# Side-chain swaps in a nanobody against ENPP4

The surface of human ENPP4 (UniProt Q9Y6X5) covered by this nanobody combined a helical stretch rich in charged side chains with neighbouring loops bearing polar and aromatic ones.

Target sequence: LPPKLLLVSFDGFRADYLKNYEFPHLQNFIKEGVLVEHVKNVFITKTFPNHYSIVTGLYEESHGIVANSMYDAVTKKHFSDSNDKDPFWWNEAVPIWVTNQLQENRSSAAAMWPGTDVPIHDTISSYFMNYNSSVSFEERLNNITMWLNNSNPPVTFATLYWEEPDASGHKYGPEDKENMSRVLKKIDDLIGDLVQRLKMLGLWENLNVIITSDHGMTQCSQDRLINLDSCIDHSYYTLIDLSPVAAILPKINRTEVYNKLKNCSPHMNVYLKEDIPNRFYYQHNDRIQPIILVADEGWTIVLNESSQKLGDHGYDNSLPSMHPFLAAHGPAFHKGYKHSTINIVDIYPMMCHILGLKPHPNNGTFGHTKCLLVDQWCI

Starting nanobody sequence: EVQLVESGGGLVQPGGSLRLSCAASGFTFDDYAMSWVRQAPGKGLEWVADIWQSGSSKHYVDSVKGRFTISRDNAKKSLYLQMNSLRAEDTAVYYCARESFNYQEGFSYDHRGQGTLVTVSS

Structure prediction before any mutation:
């Protein structure tokens, strides 16, 4: 039997939620599988970039999805809600579902994972749902389990995406224990439903399941705003992305724009592209703008309006608040094993190993995850 | 065309009660989480409460917990806010807002009504 893998993302699931809230269903999943307590994600710590890094094993500068809002100076294209399905943006890398379904007698299925409703390298996931946030978790799960159980050629790789706790983290803030407790309890119930459905359909014993996330969440406040309009006239630049990492395309001399911005706030770092710290691996792509502004944790860059968000992400990827977790269960994984940290790019070569796929060139290190796997010499 | 029409505002004394209504049309109401947001004179918008698609999950800003109750009737395509024990600081224009989500922005309000004024004064 070909190995099968289901990759599940709960968007914005901060790693320390596991310690600070009750998850009876997720804890049972972990007890019979593996846990990675912290996953160090890629900078910037945003949804599109990190989901694509999981499935390509590449830093953002290499896979080309460098933010949730982008501008490509060569083609003059803007990445936005209305054109995020243009294959142009996604074609700088080959995601694992494309590689998987090009193998003989294999297909891929997707329920809302970012990019799976786009034909990347002229190849779209064999079974997919067009993105629609109003579609319930139950309907997404029904489609995924149907495809895993009834497809020819068989679905060997499937993805499932859910918008929480990210949406609620933005709205309430991660420090709102009462509201977040209700949200996280519901997510734990959904994990219980997932496991129960897989057991009832006879999939559980032979399916590898990874439950992970793209980033965490930090608390924001109306008292922690950085007003760009107070530092620079908007006529001097084009704003490609705003907060917490602003992407600035100068309309005048770049040095002049930099000098106007560099002392704008002590709570913001201003980088010329060539001065972006090497540890971010965020420099070598034309979609990264000539100047970026990186707000300190919990600070929000605004123009002239207040922010309604009480939580945000996108900050420095060294911050623990930006880190998700990874849990896994299935025939490929040990039972009851806990690991402290991996890099998010390490997930891709691990998944390729589980599926028997040759990985494309990537930034992951298989050795970082081999202790999770039963077929590997850990020590 | 998406329309949200608020009603039920008015003048009330401190400690009093009001019930706000929002009639929705032009979209599948059951598919969206809904919020009440408010704007006090000279202030920015403040989120007050939300309710998820089925009505099974409700959330409130700390300042209104225990005093306000959000509800919805999906058959009537209507959203409600029961406001009890009103205080002077609750004085605001109250808006019914439709929640939207996408990968890029996460949470946002893509439509809101014209608002209904609530004045709490003695």

All structures and binding changes here were computed from predicted interfaces, not measured. Residues are numbered sequentially along each chain, without an antibody numbering scheme. Each mutant was made from the best design so far and compared with it.

1. Swapping binder Glu105 to Thr in CDR3 gave a large predicted gain. The starting nanobody had no reliable placement on the target, whereas the mutant settled with Thr105 against target Asp81. Removing a negative charge beside that aspartate plausibly relieved repulsion, and the shorter side chain may also have fitted more easily. Thr105 was carried forward.

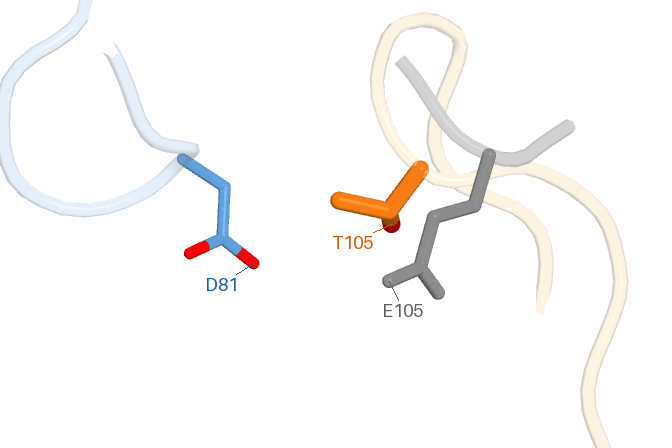
Glu105 to Thr beside target Asp81, with the old side chain gray, the new one orange and target residues blue. These views use one predicted model apiece and draw its polar contacts as dashes; the discussion ignores those that don't recur across predictions.

2. Changing binder Ser57 to Glu in CDR2 left the ranking about level. Serine had only grazed target Arg182, and glutamate merely brushed that residue and target Lys186, forming no salt bridge. Serine stayed.

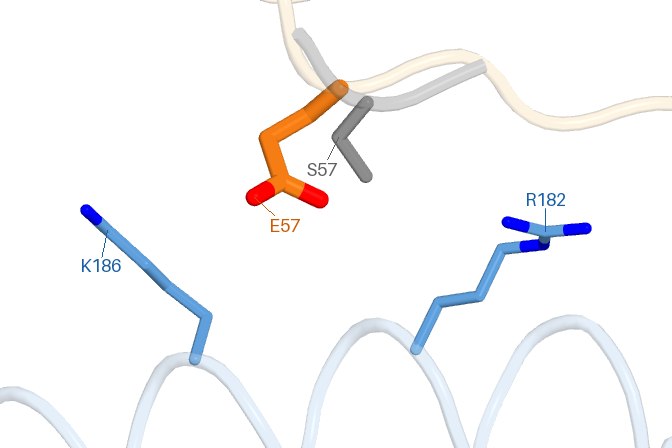
Ser57 to Glu, with target Arg182 and Lys186.

3. The mutant taking binder Phe101 to Gln in CDR3 was predicted to bind far worse. Phenylalanine had rested against target Glu163 and Ala167 while its backbone hydrogen-bonded to target Ser133. With glutamine, the nanobody could not be placed reliably, suggesting that a flexible polar chain was a poor substitute for the ring. The swap was dropped.

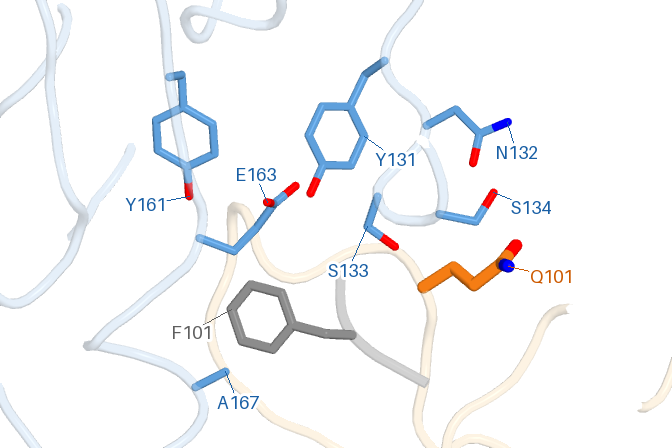
Phe101 to Gln, with target residues including Ser133, Glu163 and Ala167.

4. Swapping binder Ser57 to Gln produced a mutant that ranked higher. Where serine had hardly reached target Arg182, glutamine lay against it and hydrogen-bonded to its backbone. The longer reach and terminal amide probably accounted for the gain, and Gln57 was kept.

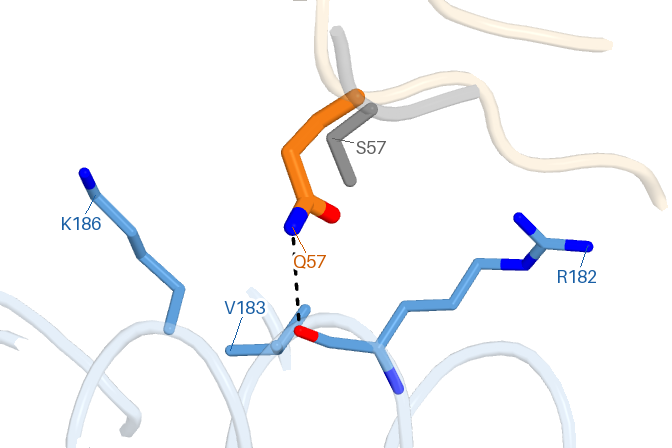
Ser57 to Gln, with target Arg182, Val183 and Lys186.

5. Two binder swaps together, Gln57 to Lys and Phe101 to Asp, brought a large predicted loss. No dependable complex emerged. Lysine may have been repelled by target Arg182, while aspartate replaced a ring with a negative charge near target Glu163. Mutant 3 suggested that losing the ring could have been enough, but neither swap was tested alone. Both were discarded.

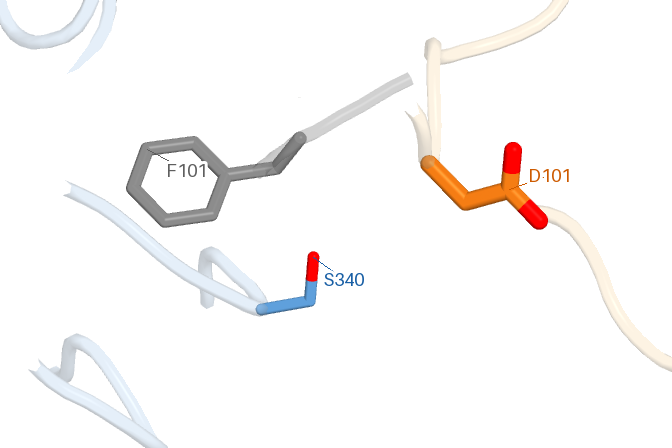
Phe101 to Asp, with the old binder laid onto the new pose and target Ser340 drawn.

6. Pairing Gln57 to Glu with Phe101 to Trp made the binder underperform heavily in silico. Glu57 traded the contacts with target Arg182 for a salt bridge to target Lys186. Trp101 spread onto target Asp166 and His170 but lost the backbone hydrogen bond to target Ser133. Distant contacts shifted too, including loss of the salt bridge between binder Lys65 and target Asp176. The bulky indole may have nudged the whole nanobody, although its effect was not isolated. Neither swap was kept.

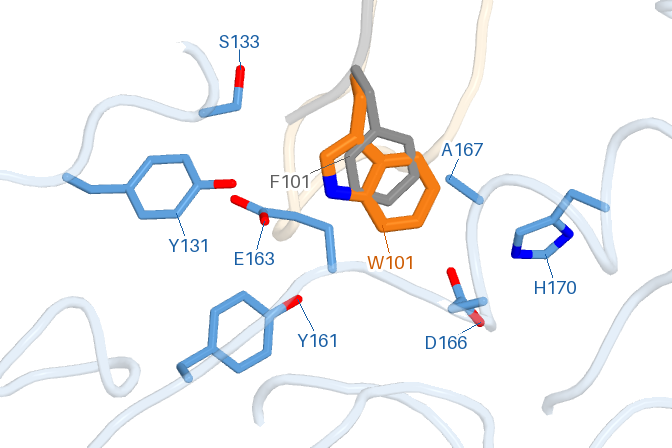
Phe101 to Trp, with target residues including Ser133, Glu163, Asp166, Ala167 and His170.

7. A mutant combining Tyr103 to Trp and Gln104 to Ser in the binder's CDR3 ranked lower. Tryptophan retained tyrosine's packing against target Phe48, Pro114, Tyr131 and Tyr161 and added target Met112 and Trp113, but gave up a hydrogen bond to target Lys85. Serine gained a hydrogen bond to target Asp81 while losing glutamine's hydrogen bonds to target Asn68 and its packing there and on target Asp84. Those losses may have outweighed the wider nonpolar contact. The pair was set aside.

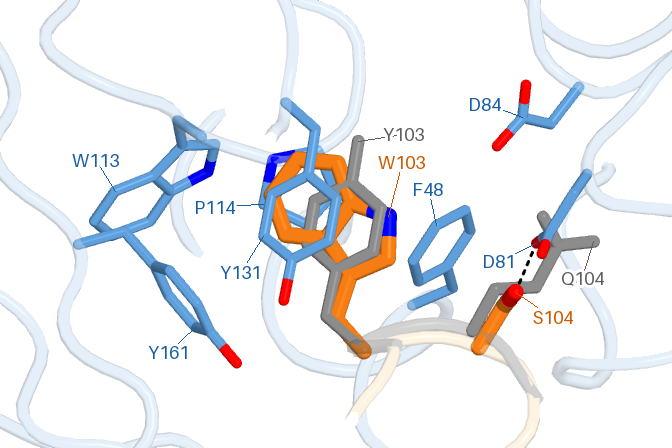
Tyr103 to Trp and Gln104 to Ser, with target residues including Phe48, Asp81, Trp113 and Tyr131.

8. Combining binder Phe101 to Tyr with Tyr103 to Trp was expected to help slightly. Tyr101 preserved phenylalanine's contacts and added a hydrogen bond to target Asp166, a natural partner for its hydroxyl. Trp103 again reached target Met112 and Trp113, this time with binder Gln104 in place. The comparison pointed to serine as the likely liability in mutant 7, though it could not show which of the present swaps supplied the gain. Both were carried forward.

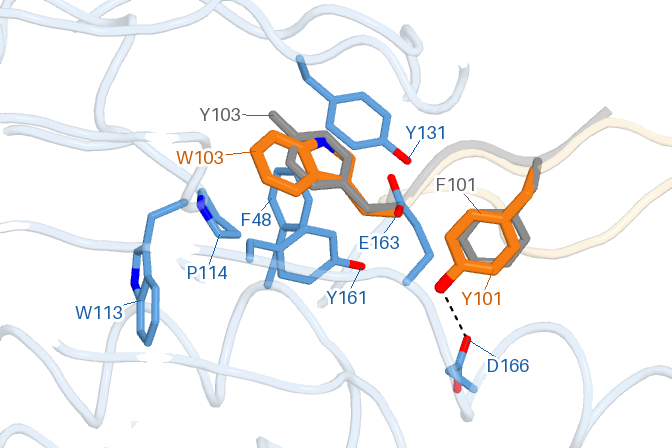
Phe101 to Tyr and Tyr103 to Trp, with target residues including Phe48, Trp113, Glu163 and Asp166.

9. Changing binder Asp50 to Val in CDR2 was expected to hurt severely. Aspartate had formed a salt bridge with target Lys171 and a hydrogen bond with target Tyr172. Valine could make neither and scarcely met either residue. Binder Trp52 and His59 also lost their hydrogen bonds to that tyrosine, so the carboxylate appeared to organize a polar network. Asp50 stayed.

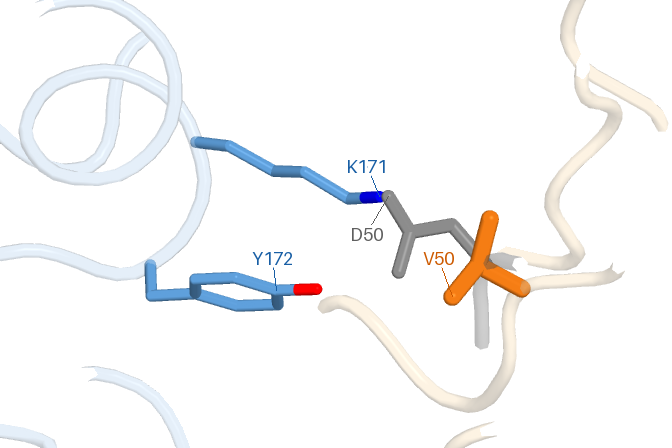
Asp50 to Val, with target Lys171 and Tyr172.

10. With the swap of His59 to Leu in CDR2, the nanobody was predicted to bind worse. Leucine still lay against target Tyr172 and Asn179 but could not replace histidine's hydrogen bond to the tyrosine, and binder Trp52 lost its own bond there. New contacts from CDR3 apparently did not compensate, and the swap was dropped.

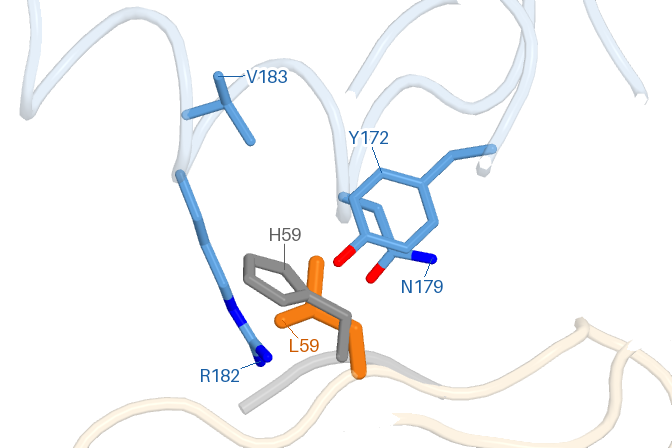
His59 to Leu, with target Tyr172, Asn179, Arg182 and Val183.

11. Taking binder His59 to Tyr gave a slight predicted gain. Tyrosine also gave up the hydrogen bond to target Tyr172, so that bond seemed dispensable. Unlike leucine, it extended the packing to target Arg182 and Val183, while binder Trp52 kept its hydrogen bond and gained contact with target Lys186. Broader coverage of the helix probably tipped the balance, and Tyr59 was kept.

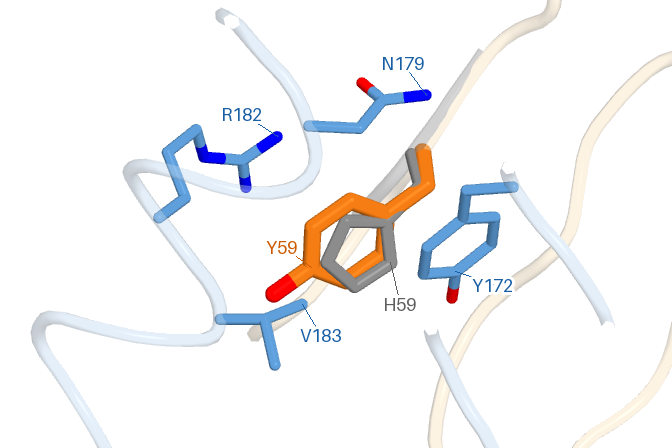
His59 to Tyr, with target Tyr172, Asn179, Arg182 and Val183.

12. The binder mutant carrying Gln57 to Tyr and Phe107 to Glu ranked far lower. In the best design so far, Gln57 had come to rest on target Lys186, and Phe107 in CDR3 lay against target Lys171. The mutant had no trustworthy placement, so its contacts could not show whether added bulk at 57 or the lost ring at 107 mattered more. Both swaps were discarded.

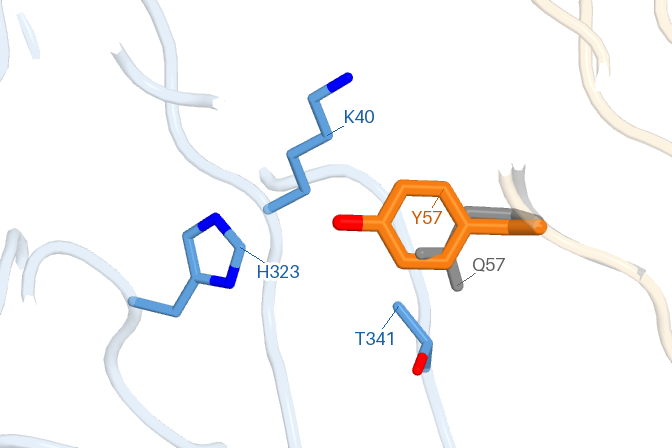
Gln57 to Tyr, with the old binder laid onto the new pose and target Lys40, His323 and Thr341 drawn.

13. On its own, binder Gln57 to Glu made essentially no predicted difference. Glutamate kept the packing on target Lys186 and formed salt bridges with it and target Arg182. The cost of stripping water from the charges may have cancelled their attraction. This tolerance made Trp101 the likelier cause of the loss in mutant 6, although the surrounding sequence differed. Gln57 stayed.

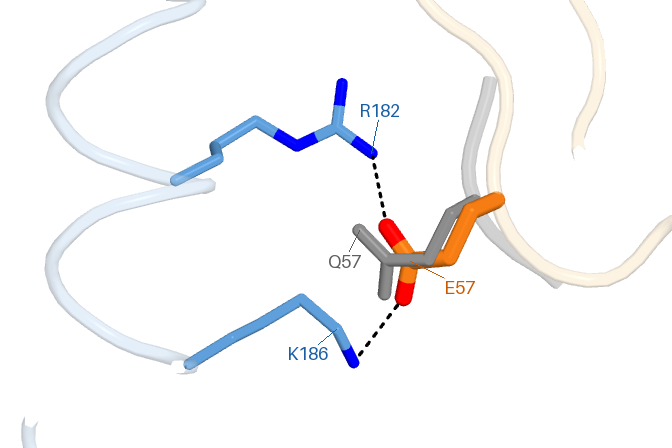
Gln57 to Glu, with target Arg182 and Lys186.

14. The mutant changing binder Trp52 to Ile in CDR2 underperformed in silico. Tryptophan had hydrogen-bonded to target Tyr172 and leaned on target Lys186, whereas isoleucine made no lasting contact. Binder Asp50 and Tyr59 also stopped packing against that tyrosine, suggesting that the indole had supported its neighbours. Trp52 was retained.

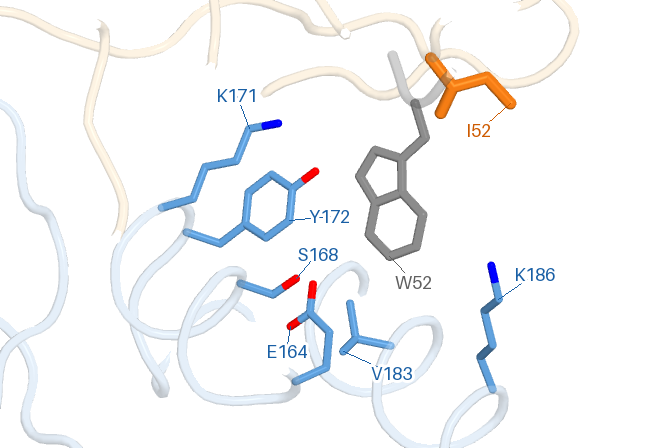
Trp52 to Ile, with target residues including Lys171, Tyr172 and Lys186.

The best design overall was mutant 11, which carried Ser57 to Gln, His59 to Tyr, Phe101 to Tyr, Tyr103 to Trp and Glu105 to Thr. It ranked far above the start and had a confidently predicted interface.

Final nanobody sequence: EVQLVESGGGLVQPGGSLRLSCAASGFTFDDYAMSWVRQAPGKGLEWVADIWQSGSQKYYVDSVKGRFTISRDNAKKSLYLQMNSLRAEDTAVYYCARESYNWQTGFSYDHRGQGTLVTVSS

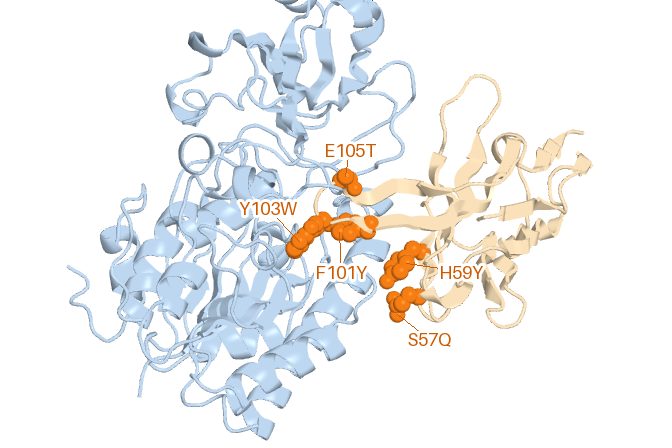
The whole final complex, with the target pale blue, the binder pale orange and side chains that differ from the start as orange spheres.

In the binder's CDR3, the predictions favored a small, neutral threonine at 105 beside target Asp81, and phenylalanine or tyrosine at 101 over target Glu163 and Ala167. Tyrosine or tryptophan at 103 suited the patch around target Phe48 and Tyr131, with glutamine apparently preferred at 104 for reaching target Asn68.

In CDR2, they favored aspartate at 50 for target Lys171 and Tyr172, supported by tryptophan at 52 and, by a small margin, tyrosine at 59. Glutamine served well at 57, where glutamate's salt bridges added no predicted benefit.

The predictions argued against glutamate at binder position 105, losing the ring at 101, and the aliphatic replacements tried at 50, 52 and 59. Tryptophan at 101, serine at 104, glutamate at 107 and lysine or tyrosine at 57 also warranted caution, though each was seen only alongside another swap.